The starting design is a 119-residue nanobody aimed at an AcrR family transcriptional regulator. Its CDR1 and CDR2 loops rest against the target's helices and an adjoining loop, while CDR3 and the framework meet a stretch rich in proline and arginine. All structures and binding effects here come from computational prediction, not laboratory measurement.

Target: MAPGTPSGRPPGRPPGRPRSSVDAEVFAATLRTVHELGYTRATVDRIAAAAGVAKTTIYRRWPSKGELITACLIDTFGPLPLTGRDRDEDLAAAIRWGVAKIGEPGVAAAFAGVFTDAVSDPALREVLTTRLQDPYRIALQEALGESEQRVLFVVDVVVGTLLHRMGITGEPMVESDVELMIDMLRHALRT

Starting binder: QLQLQESGPGLVKPSETLSLTCTVSGGSVNIAPWWWGWIRQPPGKGLEWIGHIFLGELTYYEPSLENRVTISVDTSKNQFSLKLSSVTAADTAVYYCARITSDGELDHRGQGTLVTVSS

The two are predicted to dock like this:
Amino acid sequence: MAPGTPSGRPPGRPPGRPRSSVDAEVFAATLRTVHELGYTRATVDRIAAAAGVAKTTIYRRWPSKGELITACLIDTFGPLPLTGRDRDEDLAAAIRWGVAKIGEPGVAAAFAGVFTDAVSDPALREVLTTRLQDPYRIALQEALGESEQRVLFVVDVVVGTLLHRMGITGEPMVESDVELMIDMLRHALRT
Amino acid sequence: QLQLQESGPGLVKPSETLSLTCTVSGGSVNIAPWWWGWIRQPPGKGLEWIGHIFLGELTYYEPSLENRVTISVDTSKNQFSLKLSSVTAADTAVYYCARITSDGELDHRGQGTLVTVSS
């Protein structure tokens, strides 16, 4: 018998972030500025101006552009939509979720830009690994029942494919491409 | 097995800060599918949202409370906390911590702790 107190949940949906909060305004301005100017030209000064806040307000919360972009990506991606009921469905859901999120305005450019910066910046790479990748990797390991090494390779394939599509091919993945990637990864995990 | 346990003072004076901690065992607070949040039930009323936090960084608060509420995470202790400032008698309630799915369902909930605001 579960502890007795009220069953169910509060009415309505969980609270969302207020549209007027400083964080919400800065993240929206970040993605808009990256979308309009590209990653390199989306400086913290320009993001601050677009958000209507002082540059120091941003630096108090995010010490660098890389950390700001990382926080913005975490907000954009949000909770991984895993059910825990079927690992093949959860793998497919995770892949489709990632493809959809990267397609939102400004997100692909922000992601690719911070990825490029991290190649030569170990501190930023550590931020991306610990704050962005690790929480999603752990969730996938639990949902899929797979080792860290195998899940990291799944992440490598998905991220690498998306970056190649953005940077070299220049075209978004169509549904048949997404289906192929899902099928390949399902086969790989069946060892 | 995942368990959530609320802790903190059961009595708080008006105008002071209500402070509660949720200790999580059998799972990590720093994991991507979950929001970690607080709900409450005032005497004779239904459950109400307070707010939640994602990945120890991104907070989402009930609009009527947002100026008084802070939710934070201590990953080293695998805990998350609630602070509600400037309390009044209207803040008397049973407070629950919870793990919340992306679509807003309570996946796990603590047993609850009564907090009374009284002179």
């Amino acid at each position: 018998m579960a502890p007795g107190t009220p069953s169910g949940r509060p009415p309505g949906r969980p609270p969302g972030r207020p549209r007027s909060s400083v964080d919400a305004e800065v993240f929206a301005a970040t993605l808009r500025t990256v979308h309009e100017l590209g990653y390199t030209r989306a400086t913290v000064d320009r993001i601050a101006a677009a958000a209507g806040v002082a540059k120091t307000t941003i630096y108090r919360r995010w010490p660098s552009k890389g950390e700001l972009i990382t926080a913005c990506l975490i907000d954009t991606f949000g909770p991984l939509p895993l059910t825990g009921r079927d690992r093949d469905e959860d793998l497919a859901a995770a892949i489709r979720w990632g493809v959809a999120k990267i397609g939102e305005p400004g997100v692909a450019a922000a992601f690719a830009g911070v990825f490029t910066d991290a190649v030569s910046d170990p501190a930023l790479r550590e931020v991306l690994t610990t704050r962005l990748q690790d929480p999603y990797r752990i969730a996938l390991q639990e949902a899929l029942g797979e080792s860290e090494q195998r899940v990291l390779f799944v992440v490598d394939v998905v991220v690498g494919t998306l970056l190649h599509r953005m940077g070299i091919t220049g075209e978004p993945m169509v549904e048949s491409d997404v289906e192929l990637m899902i099928d390949m990864l399902r086969h790989a995990l069946r060892t | 097995q995942l368990q959530l346990q609320e802790s903190g003072p059961g009595l708080v004076k008006p105008s002071e800060t209500l402070s509660l901690t949720c200790t999580v065992s059998g799972g990590s607070v720093n994991i991507a599918p979950w929001w970690w949040g607080w709900i409450r039930q005032p005497p004779g009323k239904g459950l109400e949202w307070i707010g939640h936090i994602f990945l120890g960084e991104l907070t989402y608060y009930e609009p009527s409370l947002e100026n008084r509420v802070t939710i934070s995470v201590d990953t080293s202790k695998n805990q998350f906390s609630l602070k509600l400032s400037s309390v009044t008698a209207a803040d008397t309630a049973v407070y629950y911590c919870a793990r919340i799915t992306s679509d807003g369902e309570l996946d796990h909930r603590g047993q609850g702790t009564l907090v009374t605001v009284s002179s």

Residues are numbered sequentially along each chain, not by an antibody scheme. Binder Ala32 forms backbone hydrogen bonds with target Leu80 and Pro135, binder Phe54 and Leu58 cover target Ile74, and binder Glu57 pairs with target Arg131. Below, mutated residues always belong to the binder and their contact partners to the target.

Is Pro33Glu/Phe54Arg/Gly104Lys a gain-of-binding candidate? Pro33 (CDR1) rests on target Ala139, Phe54 (CDR2) covers Ile74, Gly78 and Pro79, and the backbone of Gly104 (CDR3) hydrogen-bonds to Arg9.

Result: No, it is predicted to lose binding, so the starting design remains the current lead. No reliable placement emerges. Charges may suit these largely nonpolar surfaces poorly, but no single mutation can be blamed.

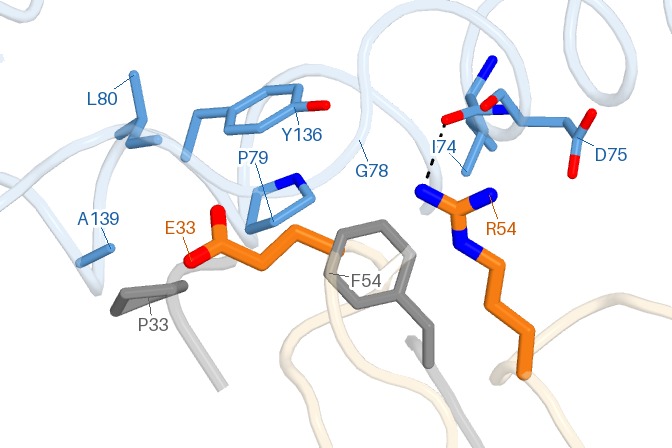
Phe54Arg and Pro33Glu near target Ile74, Pro79 and Ala139, with old side chains gray, new ones orange and target residues blue. The close-ups each come from a single predicted structure, whose polar contacts are dashed; the text follows the consensus of the predictions, so the two can differ.

What is the verdict on Pro33Ala/Glu105Trp? Pro33 contacts target Ala139, and Glu105 in CDR3 forms a salt bridge with Arg9.

Result: Favourable; predicted binding rises sharply, making this the current lead. The binder shifts, with Ala33 grazing Pro79, Leu80 and Ala139, and Trp105 lying against Pro6, Gly8 and Arg9. Removing a rigid proline may let CDR1 settle, though either mutation could be responsible.

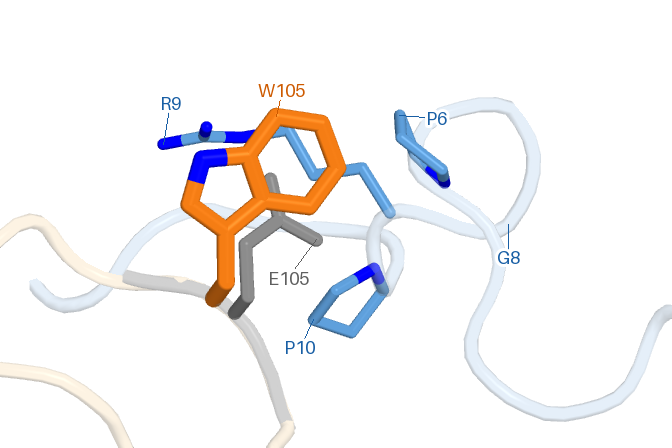
Glu105Trp beside target Pro6, Gly8 and Arg9.

Should we expect Gly104Leu to boost binding? The glycine now only brushes target Arg9.

Result: No, expect no change. Leucine merely skims Arg13 and Pro14, perhaps burying too little surface to matter. Glycine stays.

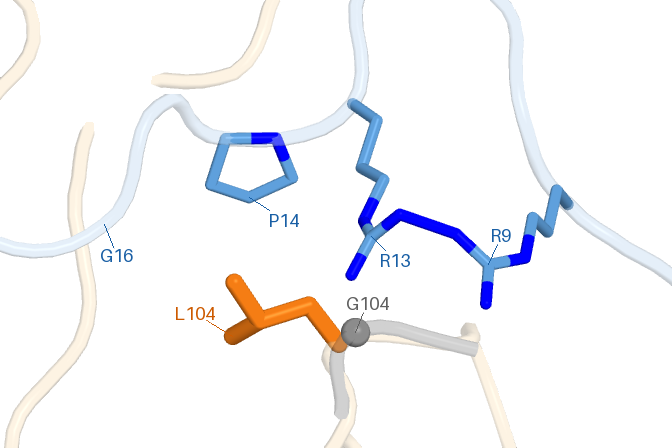
Gly104Leu near target Arg9, Arg13 and Pro14.

Does Asn30Lys/Trp105Ala make the binder less sticky? Asn30 in CDR1 lightly touches target Pro135 and Ile138, while Trp105 covers Pro6, Gly8 and Arg9.

Result: No, it is predicted to be about equally sticky, and the current lead stands. Lys30 finds no lasting partner and Ala105 only grazes Arg9, suggesting that the large ring is dispensable.

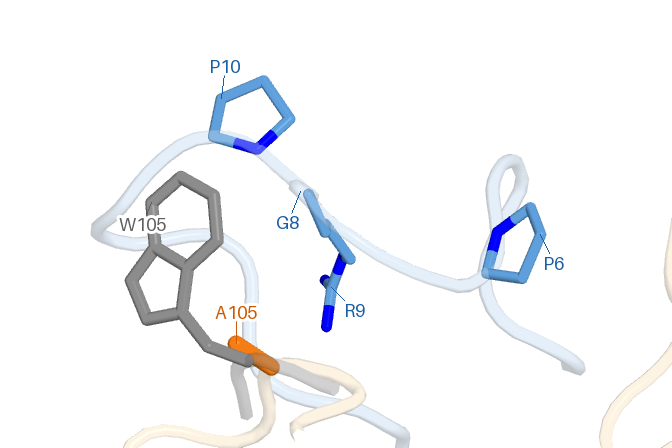
Trp105Ala beside target Pro6, Gly8 and Arg9.

How would Asn30Met/Ile31Met change engagement? Asn30 brushes target Pro135 and Ile138, and its neighbour Ile31 sits against Ile138, Ala139 and Glu142.

Result: It weakens modelled engagement and is dropped. Met31 keeps the same partners and Met30 still grazes Pro135, so the contacts offer no clear explanation.

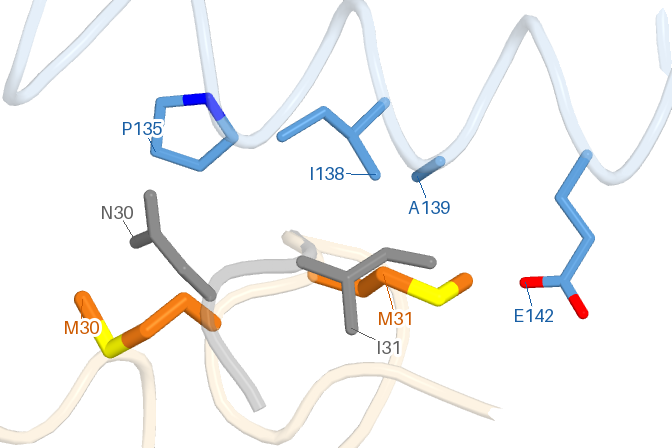
Asn30Met and Ile31Met near target Pro135, Ile138, Ala139 and Glu142.

Imagine the current lead with Ser28Glu/Ala33Val: how would its affinity compare? In CDR1, Ser28 has no stable partner, and Ala33 skims target Pro79, Leu80 and Ala139.

Result: Predicted affinity is comparable, and neither mutation is kept. Glu28 meets Ile138 and Val33 presses on Ala139, but binder Tyr60 loses target Gly16 and Arg17, possibly cancelling any benefit.

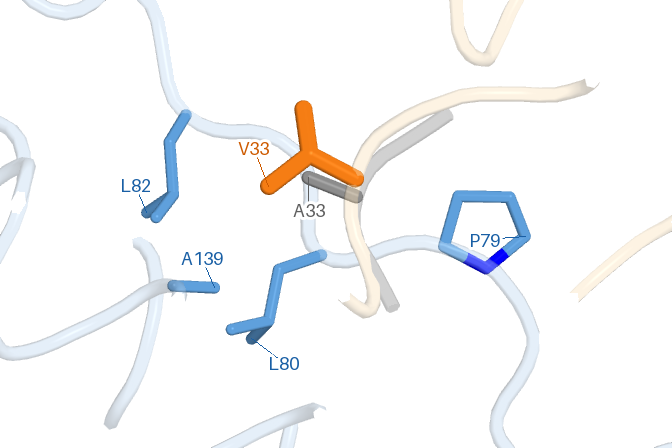
Ala33Val among target Pro79, Leu80, Leu82 and Ala139.

Does Trp34Tyr count as a gain-of-binding mutation? This CDR1 tryptophan makes only glancing contact with target Pro79.

Result: Yes, it gains predicted binding and becomes the current lead. Tyrosine lightly touches Pro79 and Glu142. A smaller ring may fit more easily, though such faint contacts leave the cause uncertain.

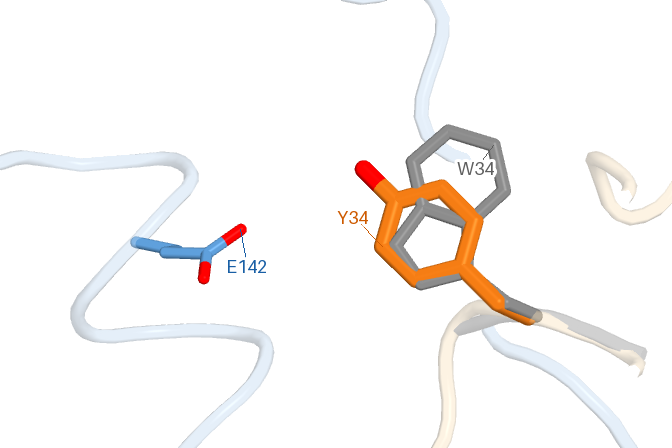
Trp34Tyr near target Glu142.

What verdict does Trp105Glu earn? In the current lead, Trp105 just brushes target Arg9 and Pro11.

Result: Neutral; computed binding is flat, and tryptophan stays. Glutamate restores the Arg9 salt bridge, and framework contacts with Arg9 and Pro10 return. Since this reversal costs little, Pro33Ala probably drove the earlier paired gain.

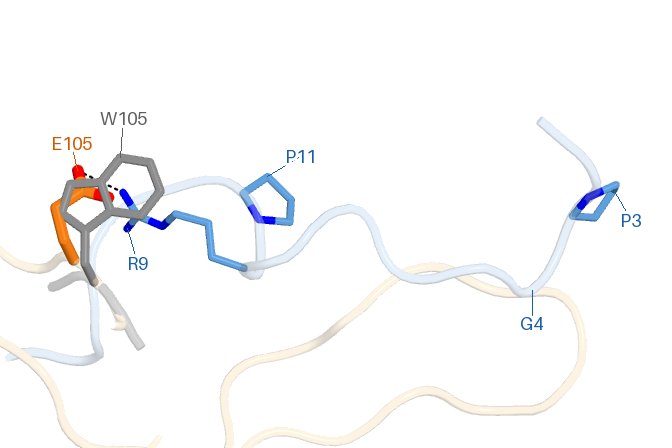
Trp105Glu beside target Arg9 and Pro11.

Is a boost likely from Ile31Asn/Trp35Tyr/Gly104Leu? Ile31 lies against target Ile138, Ala139 and Glu142, Trp35 in CDR1 rests on Pro79, and Gly104 grazes Arg9.

Result: Yes, a boost is predicted, and all three mutations enter the current lead. Asn31 retains the Ile138 and Ala139 contacts and hydrogen-bonds to Glu142, as does the backbone of binder Ser28. Tyr35 stays on Pro79, and Leu104 now settles onto Pro14. Both polar pairing and nonpolar packing may help, although leucine alone was neutral earlier.

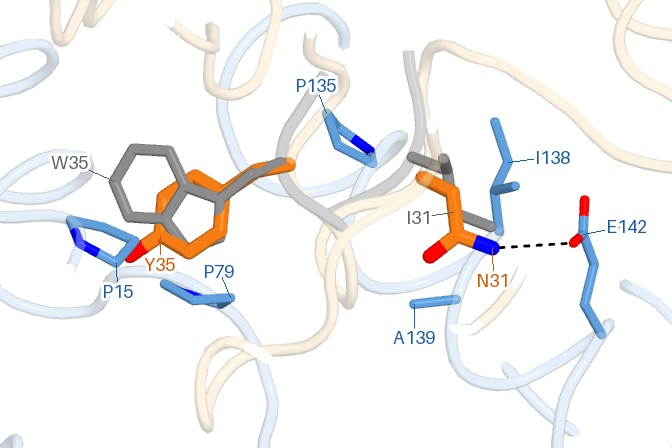
Ile31Asn and Trp35Tyr with target Pro79, Ile138, Ala139 and Glu142.

With Ala33Lys/Tyr61Gln, does the binder become less sticky? Ala33 now nestles against target Leu82, while Tyr61 in CDR2 has no consistent contact.

Result: Yes, it is modelled as less sticky and is set aside. Lys33 keeps touching Leu82 and hydrogen-bonds to its backbone, but the binder shifts. Binder Leu58 leaves target Ile74 and Asp75, and binder Glu57 approaches the similarly charged target Asp23, which may outweigh the new bond.

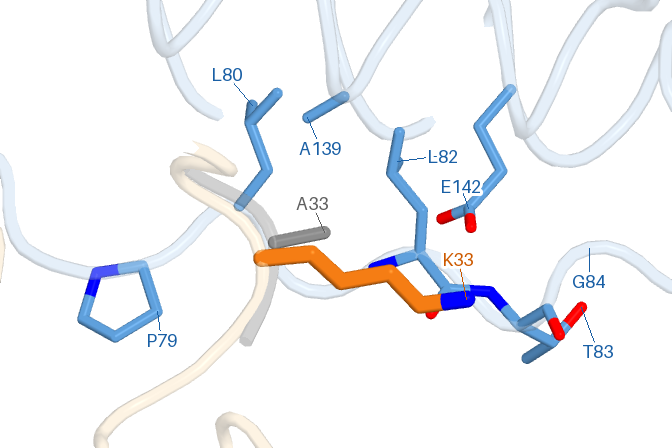
Ala33Lys near target Leu80, Leu82 and Ala139.

What would Ala32Ser/Leu104Gly do to engagement? Besides its backbone bonds, Ala32 fits against target Pro135 and Tyr136. Leu104 covers Pro14.

Result: It greatly weakens predicted engagement, so the current lead holds. Ser32 keeps those contacts and adds a hydrogen bond to the Pro135 backbone, while Gly104 only skims Gly12. Lost leucine packing and the cost of burying a hydroxyl could both contribute.

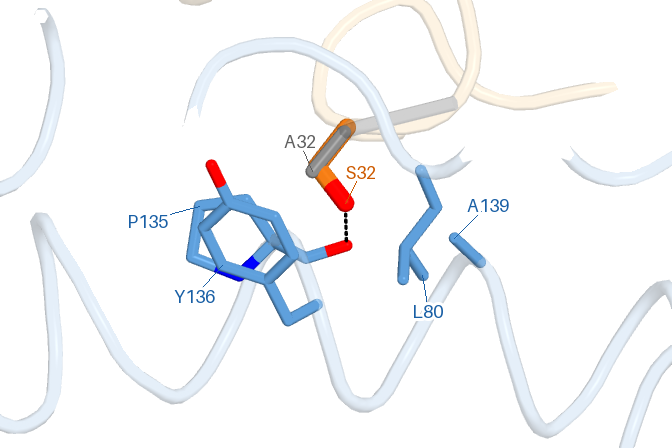
Ala32Ser among target Leu80, Pro135 and Tyr136.

Picture a candidate differing only by Tyr34Trp/Leu104Asp: how would its affinity compare? Tyr34 brushes target Pro79, and Leu104 rests on Pro14.

Result: Expected affinity is lower, and both mutations are discarded. Trp34 grazes Pro79 and Leu82, Asp104 has no lasting partner, and binder Ser102 loses target Pro79. Undoing the helpful tyrosine and replacing a nonpolar contact with a charge are both plausible costs.

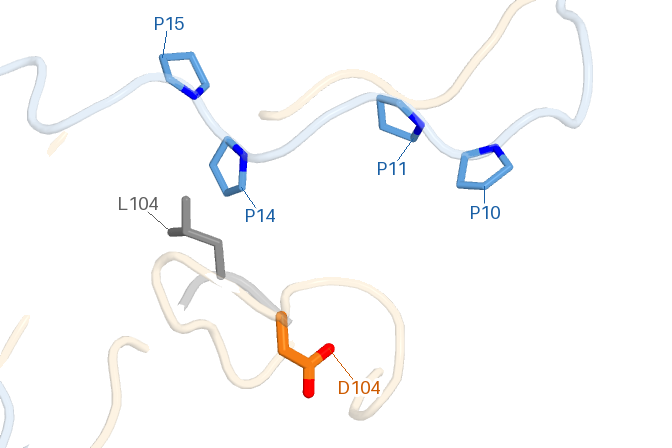
Leu104Asp near target Pro11, Pro14 and Pro15.

Should Leu104Val be considered a gain-of-binding mutation? It shortens the side chain lying on target Pro14.

Result: No, it loses predicted binding, and leucine stays. Valine makes no stable contact, while binder Ser28 and Ser102 lose target Glu142 and Pro79, respectively. In this setting, leucine's reach seems to matter.

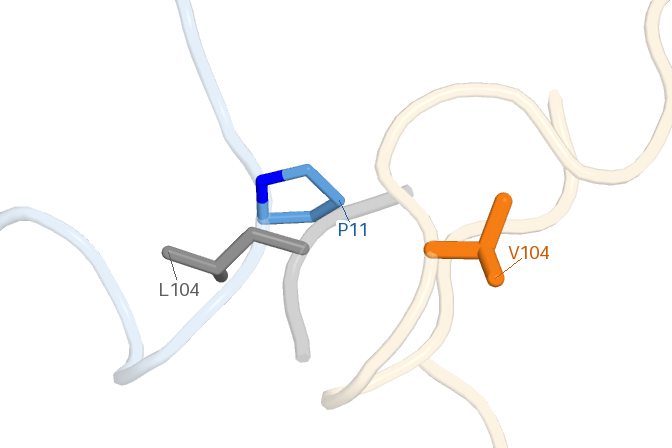
Leu104Val near target Pro11, with the old binder overlaid on the new pose.

How should we judge His52Trp? This CDR2 histidine now only just reaches target Pro15.

Result: Neutral; modelled binding is flat, so histidine remains. Tryptophan lies across Pro14 and Pro15, but the extra contact apparently brings no net benefit.

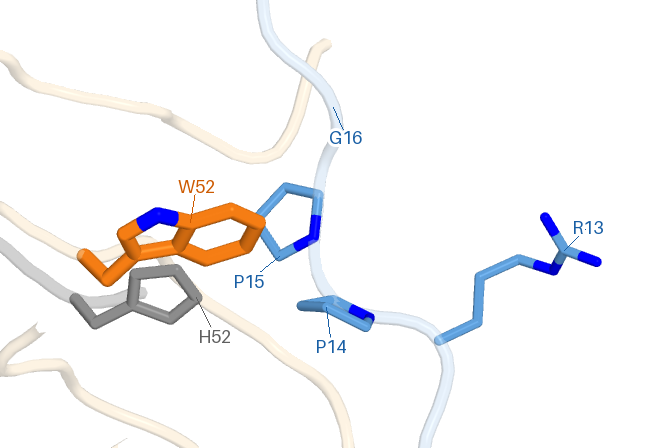
His52Trp beside target Pro14 and Pro15.

Can we expect a boost from Tyr60Arg/Leu106Gly? Tyr60 in CDR2 lines target Gly16, Arg17 and Pro18, and Leu106 in CDR3 meets Pro11.

Result: No, expect a decline; the current lead is unchanged. The binder shifts, and neither replacement holds a contact. Lost packing is a likely cause, and arginine may also be unwelcome beside this positively charged stretch.

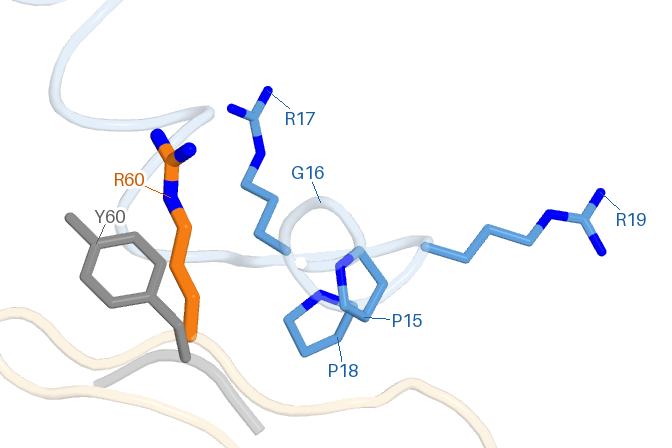
Tyr60Arg near target Gly16, Arg17, Pro18 and Arg19.

Is the binder less sticky with Tyr35Asn/Tyr61Lys/Leu104Arg? Tyr35 sits on target Pro79, Tyr61 has no regular partner, and Leu104 covers Pro14.

Result: Yes, it is predicted to be less sticky and is not kept. Asn35 scarcely reaches Pro79, and Arg104 lands near target Arg85. Reduced proline packing and charge repulsion may share the blame.

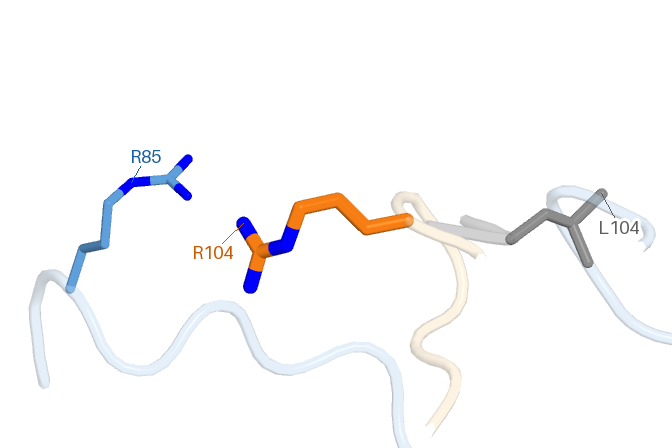
Leu104Arg near target Arg85, with the old binder overlaid on the new pose.

How would His52Met/Leu104Ile/Leu106Arg affect engagement? His52 brushes target Pro15, while Leu104 and Leu106 lie against Pro14 and Pro11.

Result: It weakens computed engagement, leaving the current lead in place. The binder moves, and none of the new side chains keeps a steady contact. The leucines probably suit these prolines better, though the three effects cannot be separated.

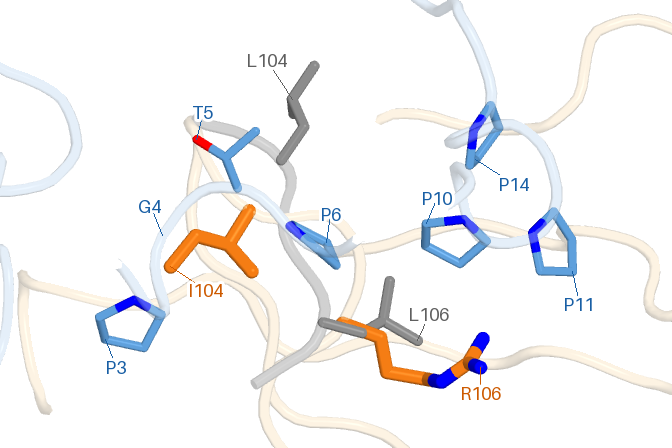
Leu104Ile and Leu106Arg near target Pro10, Pro11 and Pro14.

The best design overall carries Ile31Asn/Pro33Ala/Trp34Tyr/Trp35Tyr/Gly104Leu/Glu105Trp. It is predicted to bind far better than the start, with a confidently modelled interface.

Final binder: QLQLQESGPGLVKPSETLSLTCTVSGGSVNNAAYYWGWIRQPPGKGLEWIGHIFLGELTYYEPSLENRVTISVDTSKNQFSLKLSSVTAADTAVYYCARITSDLWLDHRGQGTLVTVSS

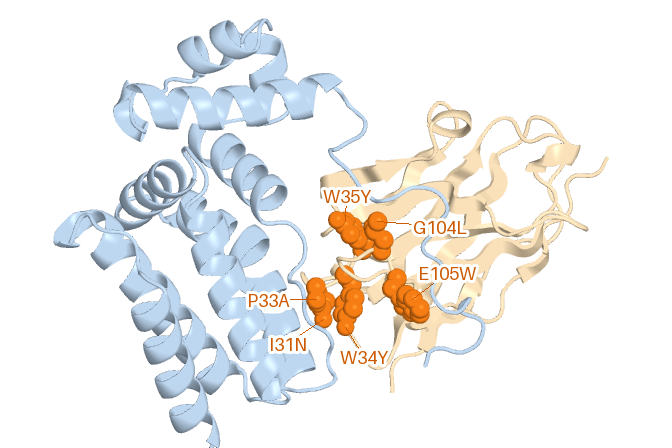
The final complex, with the target pale blue, the binder pale orange and side chains that differ from the start as orange spheres.

For this target, the predictions favour a closely fitted CDR1. Binder Asn31 offers an amide to target Glu142, small Ala32 bonds through its backbone to Leu80 and Pro135, and Ala33 sits by Leu82, with valine tolerated there in an earlier lead. Tyrosine is preferred to tryptophan at binder position 34, and an aromatic ring at 35 covers target Pro79.

In CDR2, the favoured models keep nonpolar Phe54 and Leu58 on target Ile74, acidic Glu57 at target Arg131, and aromatic Tyr60 along target Gly16 to Pro18, although none was varied alone. In CDR3, they favour leucines at 104 and 106 against target Pro14 and Pro11, while position 105 is permissive.

The predictions argue against shortening Leu104 and, less directly because the mutations came in groups, against serine at 32, methionines at 30 and 31, or charges at 33, 54, 60, 104 and 106. They favour nonpolar side chains that reach the target's prolines, with polar groups placed where a partner is already within reach.